Editing a nanobody against a YkgJ family protein

The target is the YkgJ family cysteine cluster protein from Aminithiophilus ramosus.

Target sequence: MDGPKSDKPWWWTGLKFECLGCGRCCRGEPGAIWFTEEEERMLAARIASNLEEFRRRYVTGRYGRPSIVEKANGECRLLDGATGRCTVYGLRPLQCRLFPFWPSLLASPRAWMEESRRCPGMNQGKEHSGEEIAALL

Starting nanobody sequence: QVQLVETGGGLVQAGGSLRLSCATSGFISRIDLVGWYRQAPGKERELVASILGRDGTYYADSVKGRFTISRDNAKNTISLEMNSLKPDDTAVYYCNIMSFGRYGDDNWGQGTQVTVSS

This is the structural model for those sequences.
Amino acid sequence: MDGPKSDKPWWWTGLKFECLGCGRCCRGEPGAIWFTEEEERMLAARIASNLEEFRRRYVTGRYGRPSIVEKANGECRLLDGATGRCTVYGLRPLQCRLFPFWPSLLASPRAWMEESRRCPGMNQGKEHSGEEIAALL
Amino acid sequence: QVQLVETGGGLVQAGGSLRLSCATSGFISRIDLVGWYRQAPGKERELVASILGRDGTYYADSVKGRFTISRDNAKNTISLEMNSLKPDDTAVYYCNIMSFGRYGDDNWGQGTQVTVSS
């Protein structure tokens, strides 16, 4: 008798992704971009004079915890809307660095497929094995 | 869906200590926000302490130095150690896990009452 087939996630055979720099993941409905103290320190050192200025200019509350603020048009404050590139790409908070390998997008093939309509880098580029994806989570 | 069960509340005198515990039923990812919130009568629910991922802790100013949040992934528990309790800490305390990318889809349990008498 075979063991249960469902103890491996649907993505165990791997998924393809390569960021194409389109900026679409930084647009749309406002959410939360939380960060750790170390990430805050690194961002502040890059784009502000000090931590207080960074918090004043770039930070808002989301569910009681500091998050990167949006522009008036709803885009992430750190997105360069003209180029579609994150102005701090190499210092992105962990959640942005892990996109598209989020629990919510990995929850079902449908969730992945719907996001791939917005993100042209999904389903192309580097193959990420199931083991690699699991380690990111 | 993750089940959340809070325990450890009770009545304590000012200056006392309590340890709250939250049993969780599922995996908590590196980008999930886990936290303790509280709500006093007539007030809005507020964040007390949180962990982003495995070790990114955050505390409300009103509890810094007095409260410690911790997470034990082997036991699937989230704990809040509360020391030097004050009457203003009286509230129902809730644990919560927010998964990034699922805005507005969060679960709240029944909570556990903490009452600090003077």
């Amino acid at each position: 008798m075979d063991g249960p087939k469902s103890d491996k996630p649907w993505w165990w055979t791997g998924l393809k992704f390569e960021c194409l720099g389109c900026g679409r993941c930084c647009r749309g409905e406002p959410g939360a971009i939380w960060f750790t103290e170390e990430e805050e320190r690194m961002l502040a050192a890059r784009i502000a004079s000090n931590l207080e200025e960074f918090r004043r200019r770039y930070v808002t509350g989301r569910y009681g915890r500091p998050s990167i603020v949006e522009k008036a048009n709803g885009e992430c404050r750190l997105l360069d809307g003209a180029t579609g590139r994150c102005t701090v790409y190499g210092l992105r908070p962990l959640q942005c660095r892990l996109f598209p390998f989020w629990p919510s997008l990995l929850a079902s093939p449908r969730a992945w497929m719907e996001e791939s309509r917005r993100c042209p880098g999904m389903n192309q580029g580097k193959e990420h094995s199931g083991e690699e994806i699991a380690a990111l989570l | 869906q993750v089940q959340l069960v809070e325990t450890g509340g009770g009545l304590v005198q000012a200056g006392g200590s309590l340890r709250l515990s939250c049993a969780t039923s599922g995996f908590i990812s590196r980008i999930d926000l886990v936290g303790w919130y509280r709500q006093a009568p007539g007030k809005e629910r507020e964040l007390v302490a949180s962990i982003l991922g495995r070790d990114g802790t955050y505390y409300a100013d009103s509890v810094k130095g007095r409260f410690t949040i911790s997470r034990d992934n082997a036991k699937n528990t989230i704990s809040l150690e509360m020391n030097s309790l004050k009457p203003d800490d009286t509230a129902v305390y809730y644990c919560n896990i927010m998964s990034f990318g699922r805005y507005g889809d969060d679960n709240w349990g029944q909570g556990t009452q903490v009452t600090v008498s003077s």

All structures and binding changes here are computed predictions, not lab measurements.

The first variant is p.Ser50Arg in the binder's CDR2 (numbering is sequential along each chain). My guess, from the prediction, is that it greatly weakens binding. Ser50 hydrogen bonds to target Arg65, and with arginine there the model cannot place the binder reliably. A long, positive side chain probably crowds the site and repels Arg65.

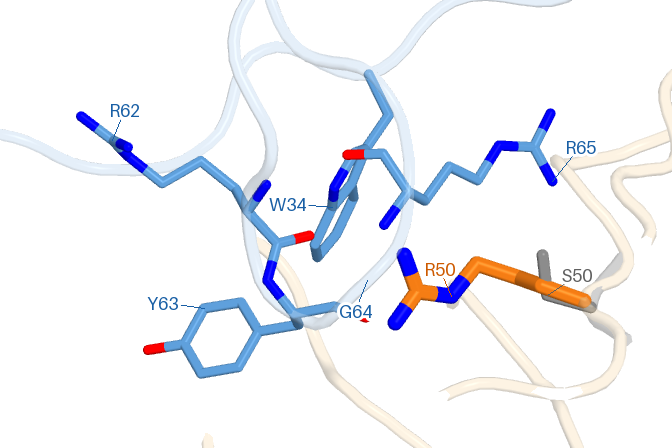
p.Ser50Arg overlaid on the earlier pose, with the old side chain gray, the new one orange, and target residues including Trp34, Tyr63 and Arg65 blue. Throughout, dashed lines are the polar contacts of just the one model drawn; the text follows the consensus of the predictions, so the two can differ.

For the binder in complex with the target, p.Ile31Thr with p.Tyr103Asp is predicted to be roughly affinity-neutral, so the incumbent stays. In CDR1, Ile31 rests against target Leu94, Gln95, Trp102 and Pro103, whereas threonine meets Leu98 instead. In CDR3, Tyr103 lies on target Gly31, while aspartate only grazes target Tyr63. Binder Arg102 also leaves target Ser104. The contacts don't explain why this costs so little.

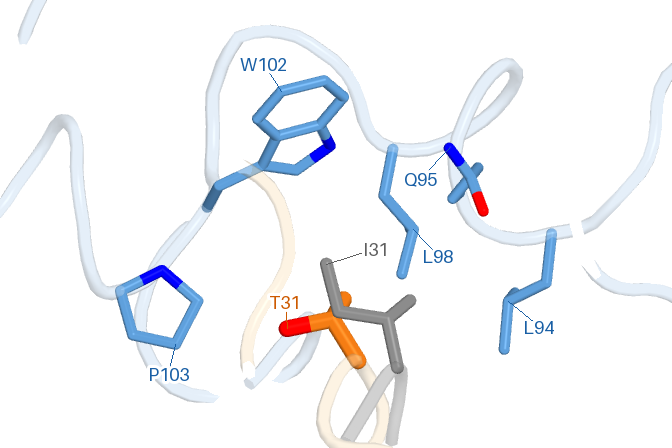
p.Ile31Thr beside target Leu94, Gln95, Leu98, Trp102 and Pro103.

Introducing p.Arg30Ile and p.Leu33Tyr into CDR1 sharply decreases predicted affinity. Arg30 lies against target Leu94 and Leu137 and hydrogen bonds to the backbone of Leu136, while binder Leu33 touches target Trp34 and Arg65. No dependable complex emerges. Isoleucine's side chain cannot hydrogen bond and tyrosine may be too bulky, so either edit could be responsible.

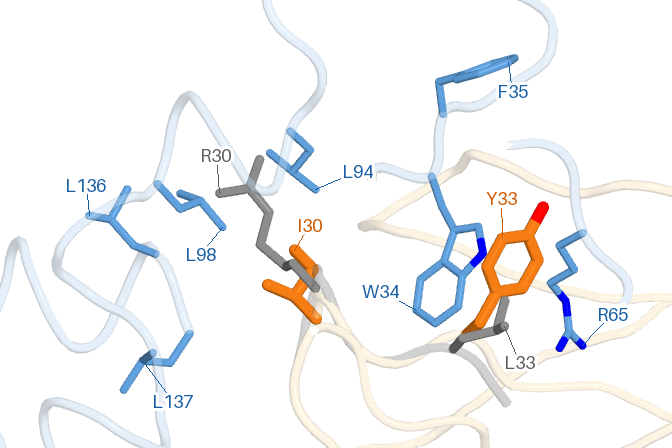
p.Arg30Ile and p.Leu33Tyr with target Trp34, Arg65, Leu94, Leu136 and Leu137.

Upon p.Leu52Ser in CDR2, the complex is expected to form far less readily. Leu52 sits against target Trp34, Phe35 and Arg65, and the serine variant has no convincing placement. A small polar group presumably cannot cover those aromatic rings as leucine does.

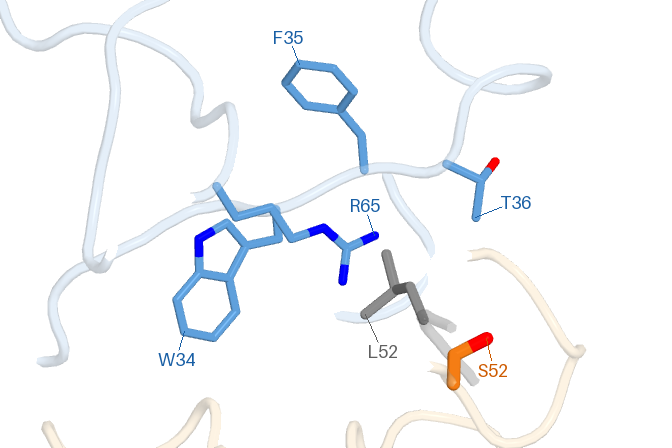
p.Leu52Ser near target Trp34, Phe35 and Arg65.

Per the model, binding after p.Ile51Gln and p.Thr57Tyr moves steeply downward relative to the incumbent. Both original CDR2 residues only brush target Arg65, and the variant's position is uncertain, so contacts explain little. Ile51 typically faces a nanobody's core, and a polar replacement might unsettle the loop.

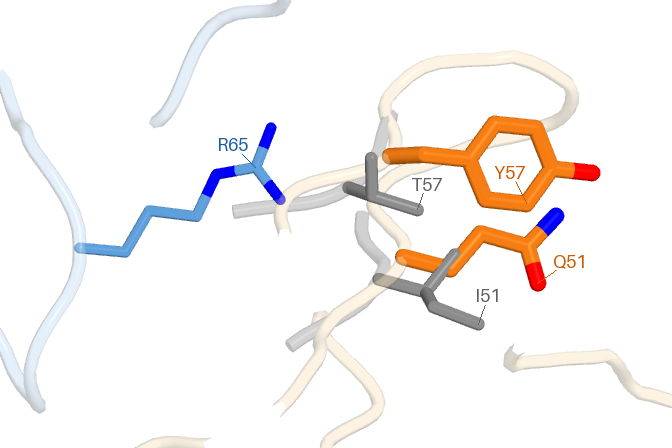
p.Ile51Gln and p.Thr57Tyr with target Arg65.

Going by the model, my guess is that p.Arg30Ile with p.Leu33Trp weakens binding severely. Again there is no trustworthy complex to inspect. Arg30's bond to the target backbone is no longer possible, and tryptophan may not fit beside target Trp34 and Arg65. Since both aromatic edits at binder position 33 come with p.Arg30Ile, their own cost is unknown.

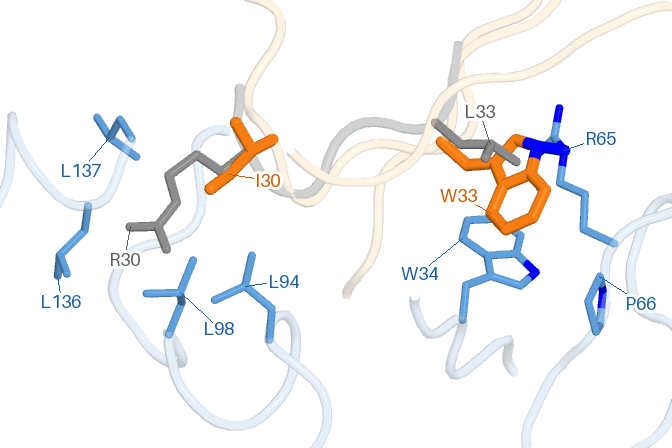
p.Arg30Ile and p.Leu33Trp with target Trp34, Arg65, Leu94 and Leu137.

The p.Ser50Glu variant is a strongly affinity-reducing change in the modelled complex. Glutamate looks like a natural partner for target Arg65, to which serine hydrogen bonds, yet the binder finds no clear docking position. With both charges faring badly, I suspect the site needs a small side chain.

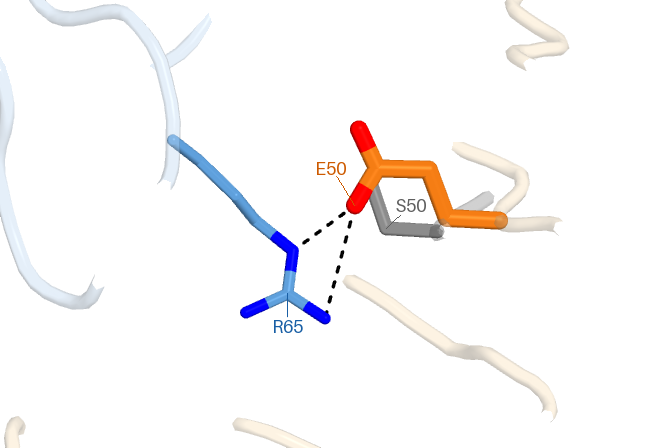
p.Ser50Glu next to target Arg65.

Introducing p.Met98Ile and p.Tyr103Phe into CDR3 increases predicted affinity, and both edits are carried forward. Ile98 keeps methionine's contacts with target Trp34 and Tyr63, and its stiffer, branched shape may suit those rings. Phe103 gives up tyrosine's contact with target Gly31 without finding a lasting partner, and binder Arg102 comes off target Ser104. No new contact explains the gain, and neither edit can be credited alone.

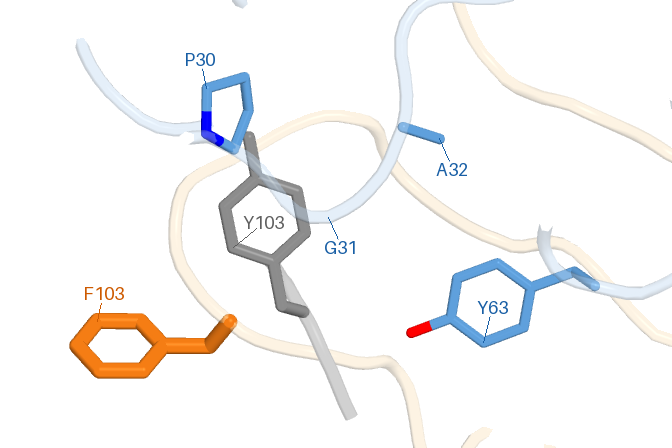
p.Tyr103Phe with target Pro30, Gly31, Ala32 and Tyr63.

Upon p.Phe100Pro in CDR3, the complex is predicted to form more readily, making this the incumbent. Phe100 touches target Pro30, Gln95 and Trp102. Proline keeps the latter two, and its backbone hydrogen bonds to target Ser104. Binder Arg102 returns to Ser104 and the Phe103 backbone bonds to target Tyr63, although binder Tyr58 leaves target Pro66. Proline restricts the backbone, which may hold the loop in a shape that favors these bonds.

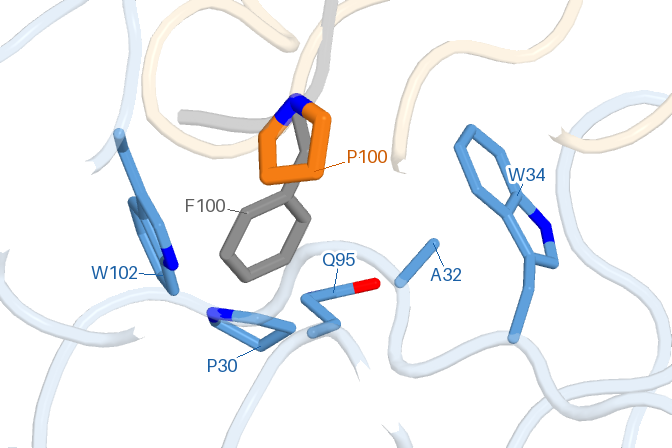
p.Phe100Pro among target Pro30, Trp34, Gln95 and Trp102.

After p.Ser50Glu and p.Arg54Ser in CDR2, modelled binding moves far below the incumbent's. Glu50 replaces serine's hydrogen bond with a salt bridge to target Arg65, but binder Leu47 loses target Gly64 and binder Leu52 loses target Phe35. Position 54 has no consistent partner before or after. Given its earlier result alone, glutamate is the likelier cause, perhaps because making room for it disturbs the neighboring packing.

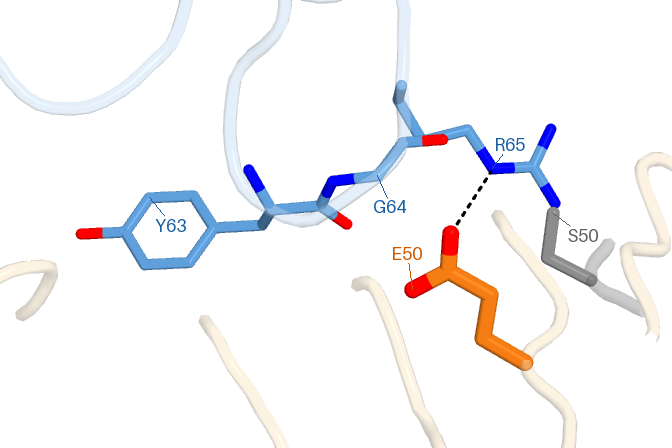
p.Ser50Glu with target Tyr63, Gly64 and Arg65.

My reading of the prediction is that p.Leu33Ile with p.Gly101Asp leaves binding about unchanged, and neither is kept. Ile33 retains target Trp34 but not Arg65. In CDR3, Asp101 hydrogen bonds to target Ser104, which glycine hardly reaches. Binder Pro100 trades target Trp102 and Ser104 for a backbone bond with Ala32, and packing is gained and lost in the other loops. These shifts plausibly cancel.

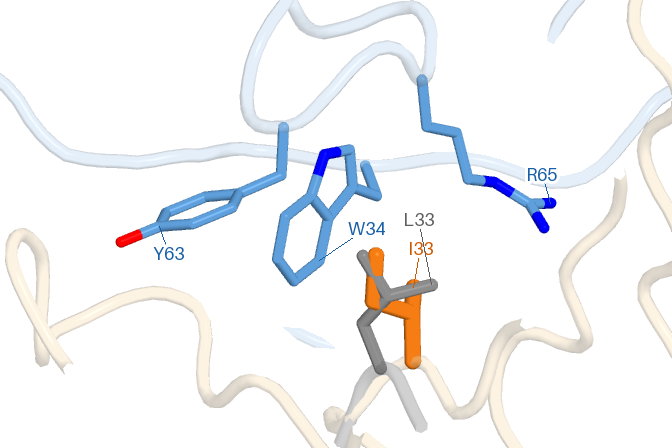
p.Leu33Ile beside target Trp34, Tyr63 and Arg65.

The variant pairing p.Leu52Met with p.Pro100Val is computed to be affinity-reducing. Met52 keeps target Trp34 and Phe35 and adds Arg65, while Val100 has the same partners as proline. The backbone bond to target Tyr63 passes from binder Phe103 to Gly104. The contacts don't account for the drop, though both replacements are more flexible and may cost more to order.

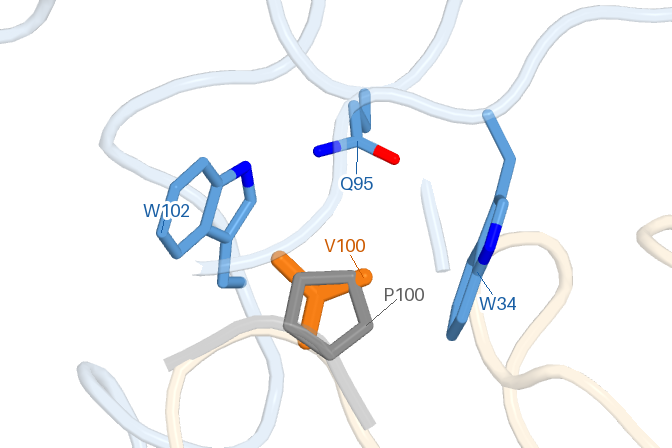
p.Pro100Val with target Trp34, Gln95 and Trp102.

Introducing p.Phe27Tyr and p.Leu52Val decreases the binder's expected affinity. In CDR1, Phe27's packing against target Leu137 becomes a hydrogen bond to that residue's backbone. The shorter Val52 reaches target Trp34 but no longer Phe35. Each edit sacrifices a nonpolar contact, and either loss could matter.

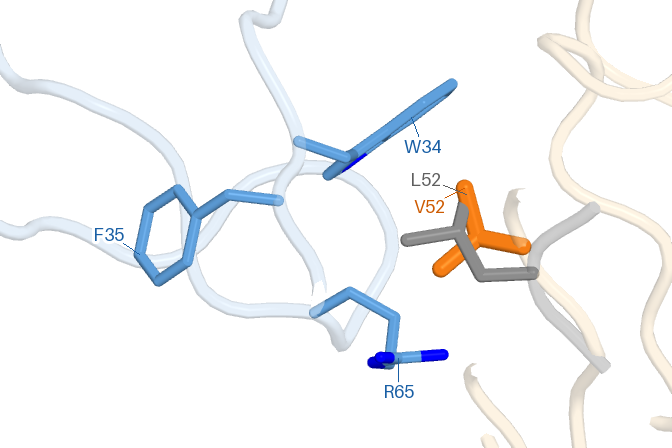
p.Leu52Val near target Trp34, Phe35 and Arg65.

Upon p.Ser99Arg and p.Asp106Asn in CDR3, the modelled complex forms more readily, and both join the incumbent. Ser99 has no stable partner, whereas Arg99 lies against target Pro103. Position 106 only skims target Tyr63 either way. Binder Arg30 gains a backbone-to-backbone bond with target Leu137, and binder Pro100 shifts from target Trp102 to Trp34. Binder Arg102 stops packing against target Ser104 and takes over Pro100's backbone bond to it. Arginine's reach may help, as may the more positive loop, but the edits are not tested separately.

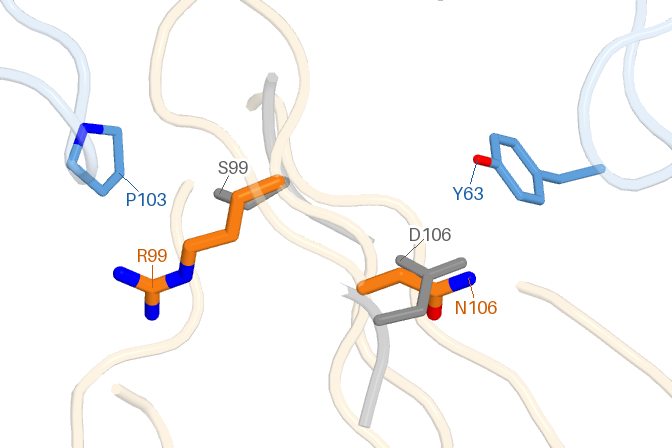
p.Ser99Arg and p.Asp106Asn with target Tyr63 and Pro103.

Per the model, binding after p.Arg30Tyr and p.Leu52Arg moves sharply downward. Tyr30 loses Arg30's packing and hydrogen bonds, keeping only faint contact with target Leu137. Arg52 holds target Trp34 and hydrogen bonds to Gln95, but abandons Phe35. Binder Ile31, Leu47 and Arg102 also lose their links to target Leu94, Gly64 and Ser104, respectively, suggesting a widely loosened interface.

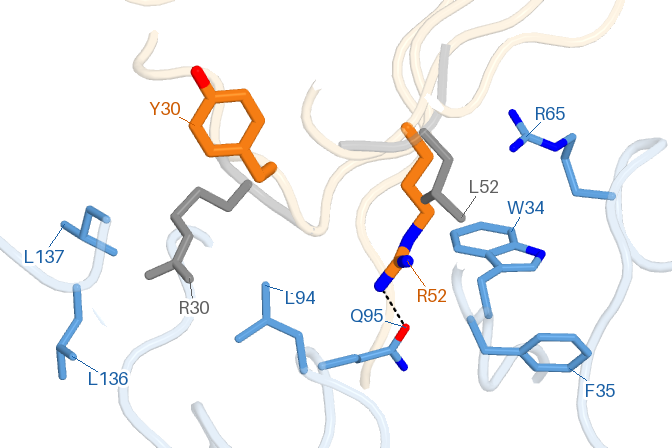
p.Leu52Arg and p.Arg30Tyr with target Trp34, Phe35, Gln95 and Leu137.

For p.Arg30Tyr alone, my guess from the computed result is that it weakens binding. Tyrosine merely grazes target Leu94 and Leu137, the bonds to the target backbone disappear, and binder Leu47 leaves target Gly64. A rigid ring apparently cannot replace arginine's flexible stem and hydrogen-bonding tip. The drop is smaller than with the preceding pair, implying that p.Leu52Arg adds harm there.

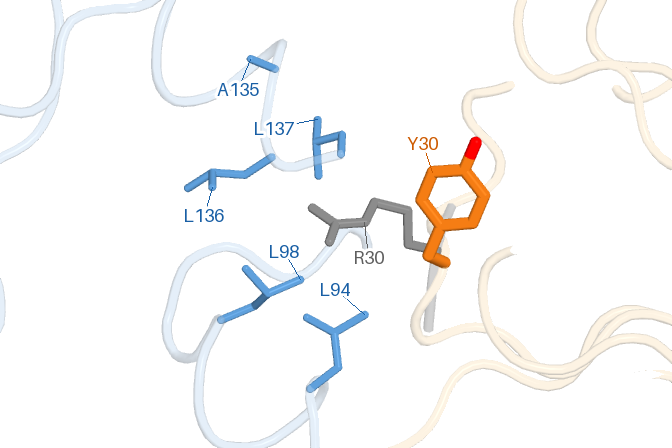
p.Arg30Tyr beside target Leu94, Leu136 and Leu137.

The best design carries p.Met98Ile, p.Ser99Arg, p.Phe100Pro, p.Tyr103Phe and p.Asp106Asn, all in CDR3. It is predicted to bind far better than the starting nanobody, with a confidently modelled interface.

Final sequence: QVQLVETGGGLVQAGGSLRLSCATSGFISRIDLVGWYRQAPGKERELVASILGRDGTYYADSVKGRFTISRDNAKNTISLEMNSLKPDDTAVYYCNIIRPGRFGDNNWGQGTQVTVSS

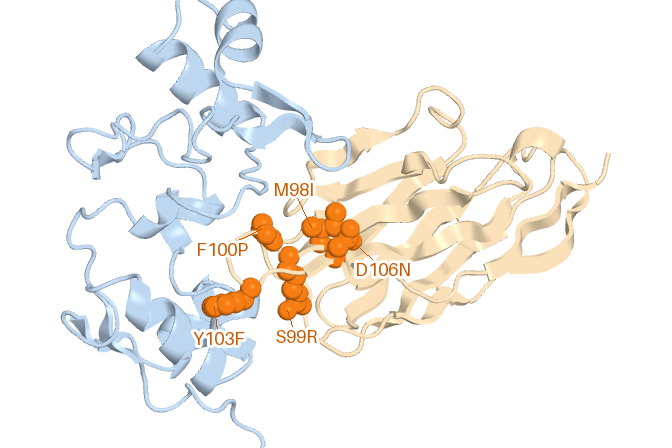
The final complex, with the target pale blue, the binder pale orange and side chains that differ from the start as orange spheres.

The predictions favor a binder that covers target Trp34, Phe35 and Tyr63 with medium-sized aliphatic side chains, here Leu33, Leu52 and Ile98. Target Arg65 is best met by the binder's small Ser50, supported by the Gly56 backbone and the Tyr58 ring. In CDR1, they favor Arg30 for bonding to the backbone at target Leu136 and Leu137, with nonpolar Phe27 and Ile31 against target Pro103, although threonine at 31 appears tolerated.

In CDR3, they favor proline at 100, against target Trp34 and Gln95, and Arg99, against target Pro103, together with Asn106. In the final model, binder Arg102 also forms a salt bridge with target Glu115, despite the like charge of nearby Arg118, and binder Phe103 rests on target Leu105, Ala111 and Glu114. No variant isolates the value of those contacts.

The predictions argue against long, charged residues at binder position 50, serine or arginine at 52, and giving up Arg30. Other Leu52 replacements, aromatics at 33 and the edits at 51 and 57 are also suspect, though seen only in pairs. A new salt bridge or hydrogen bond is not expected to help much if it costs the packing on target Phe35.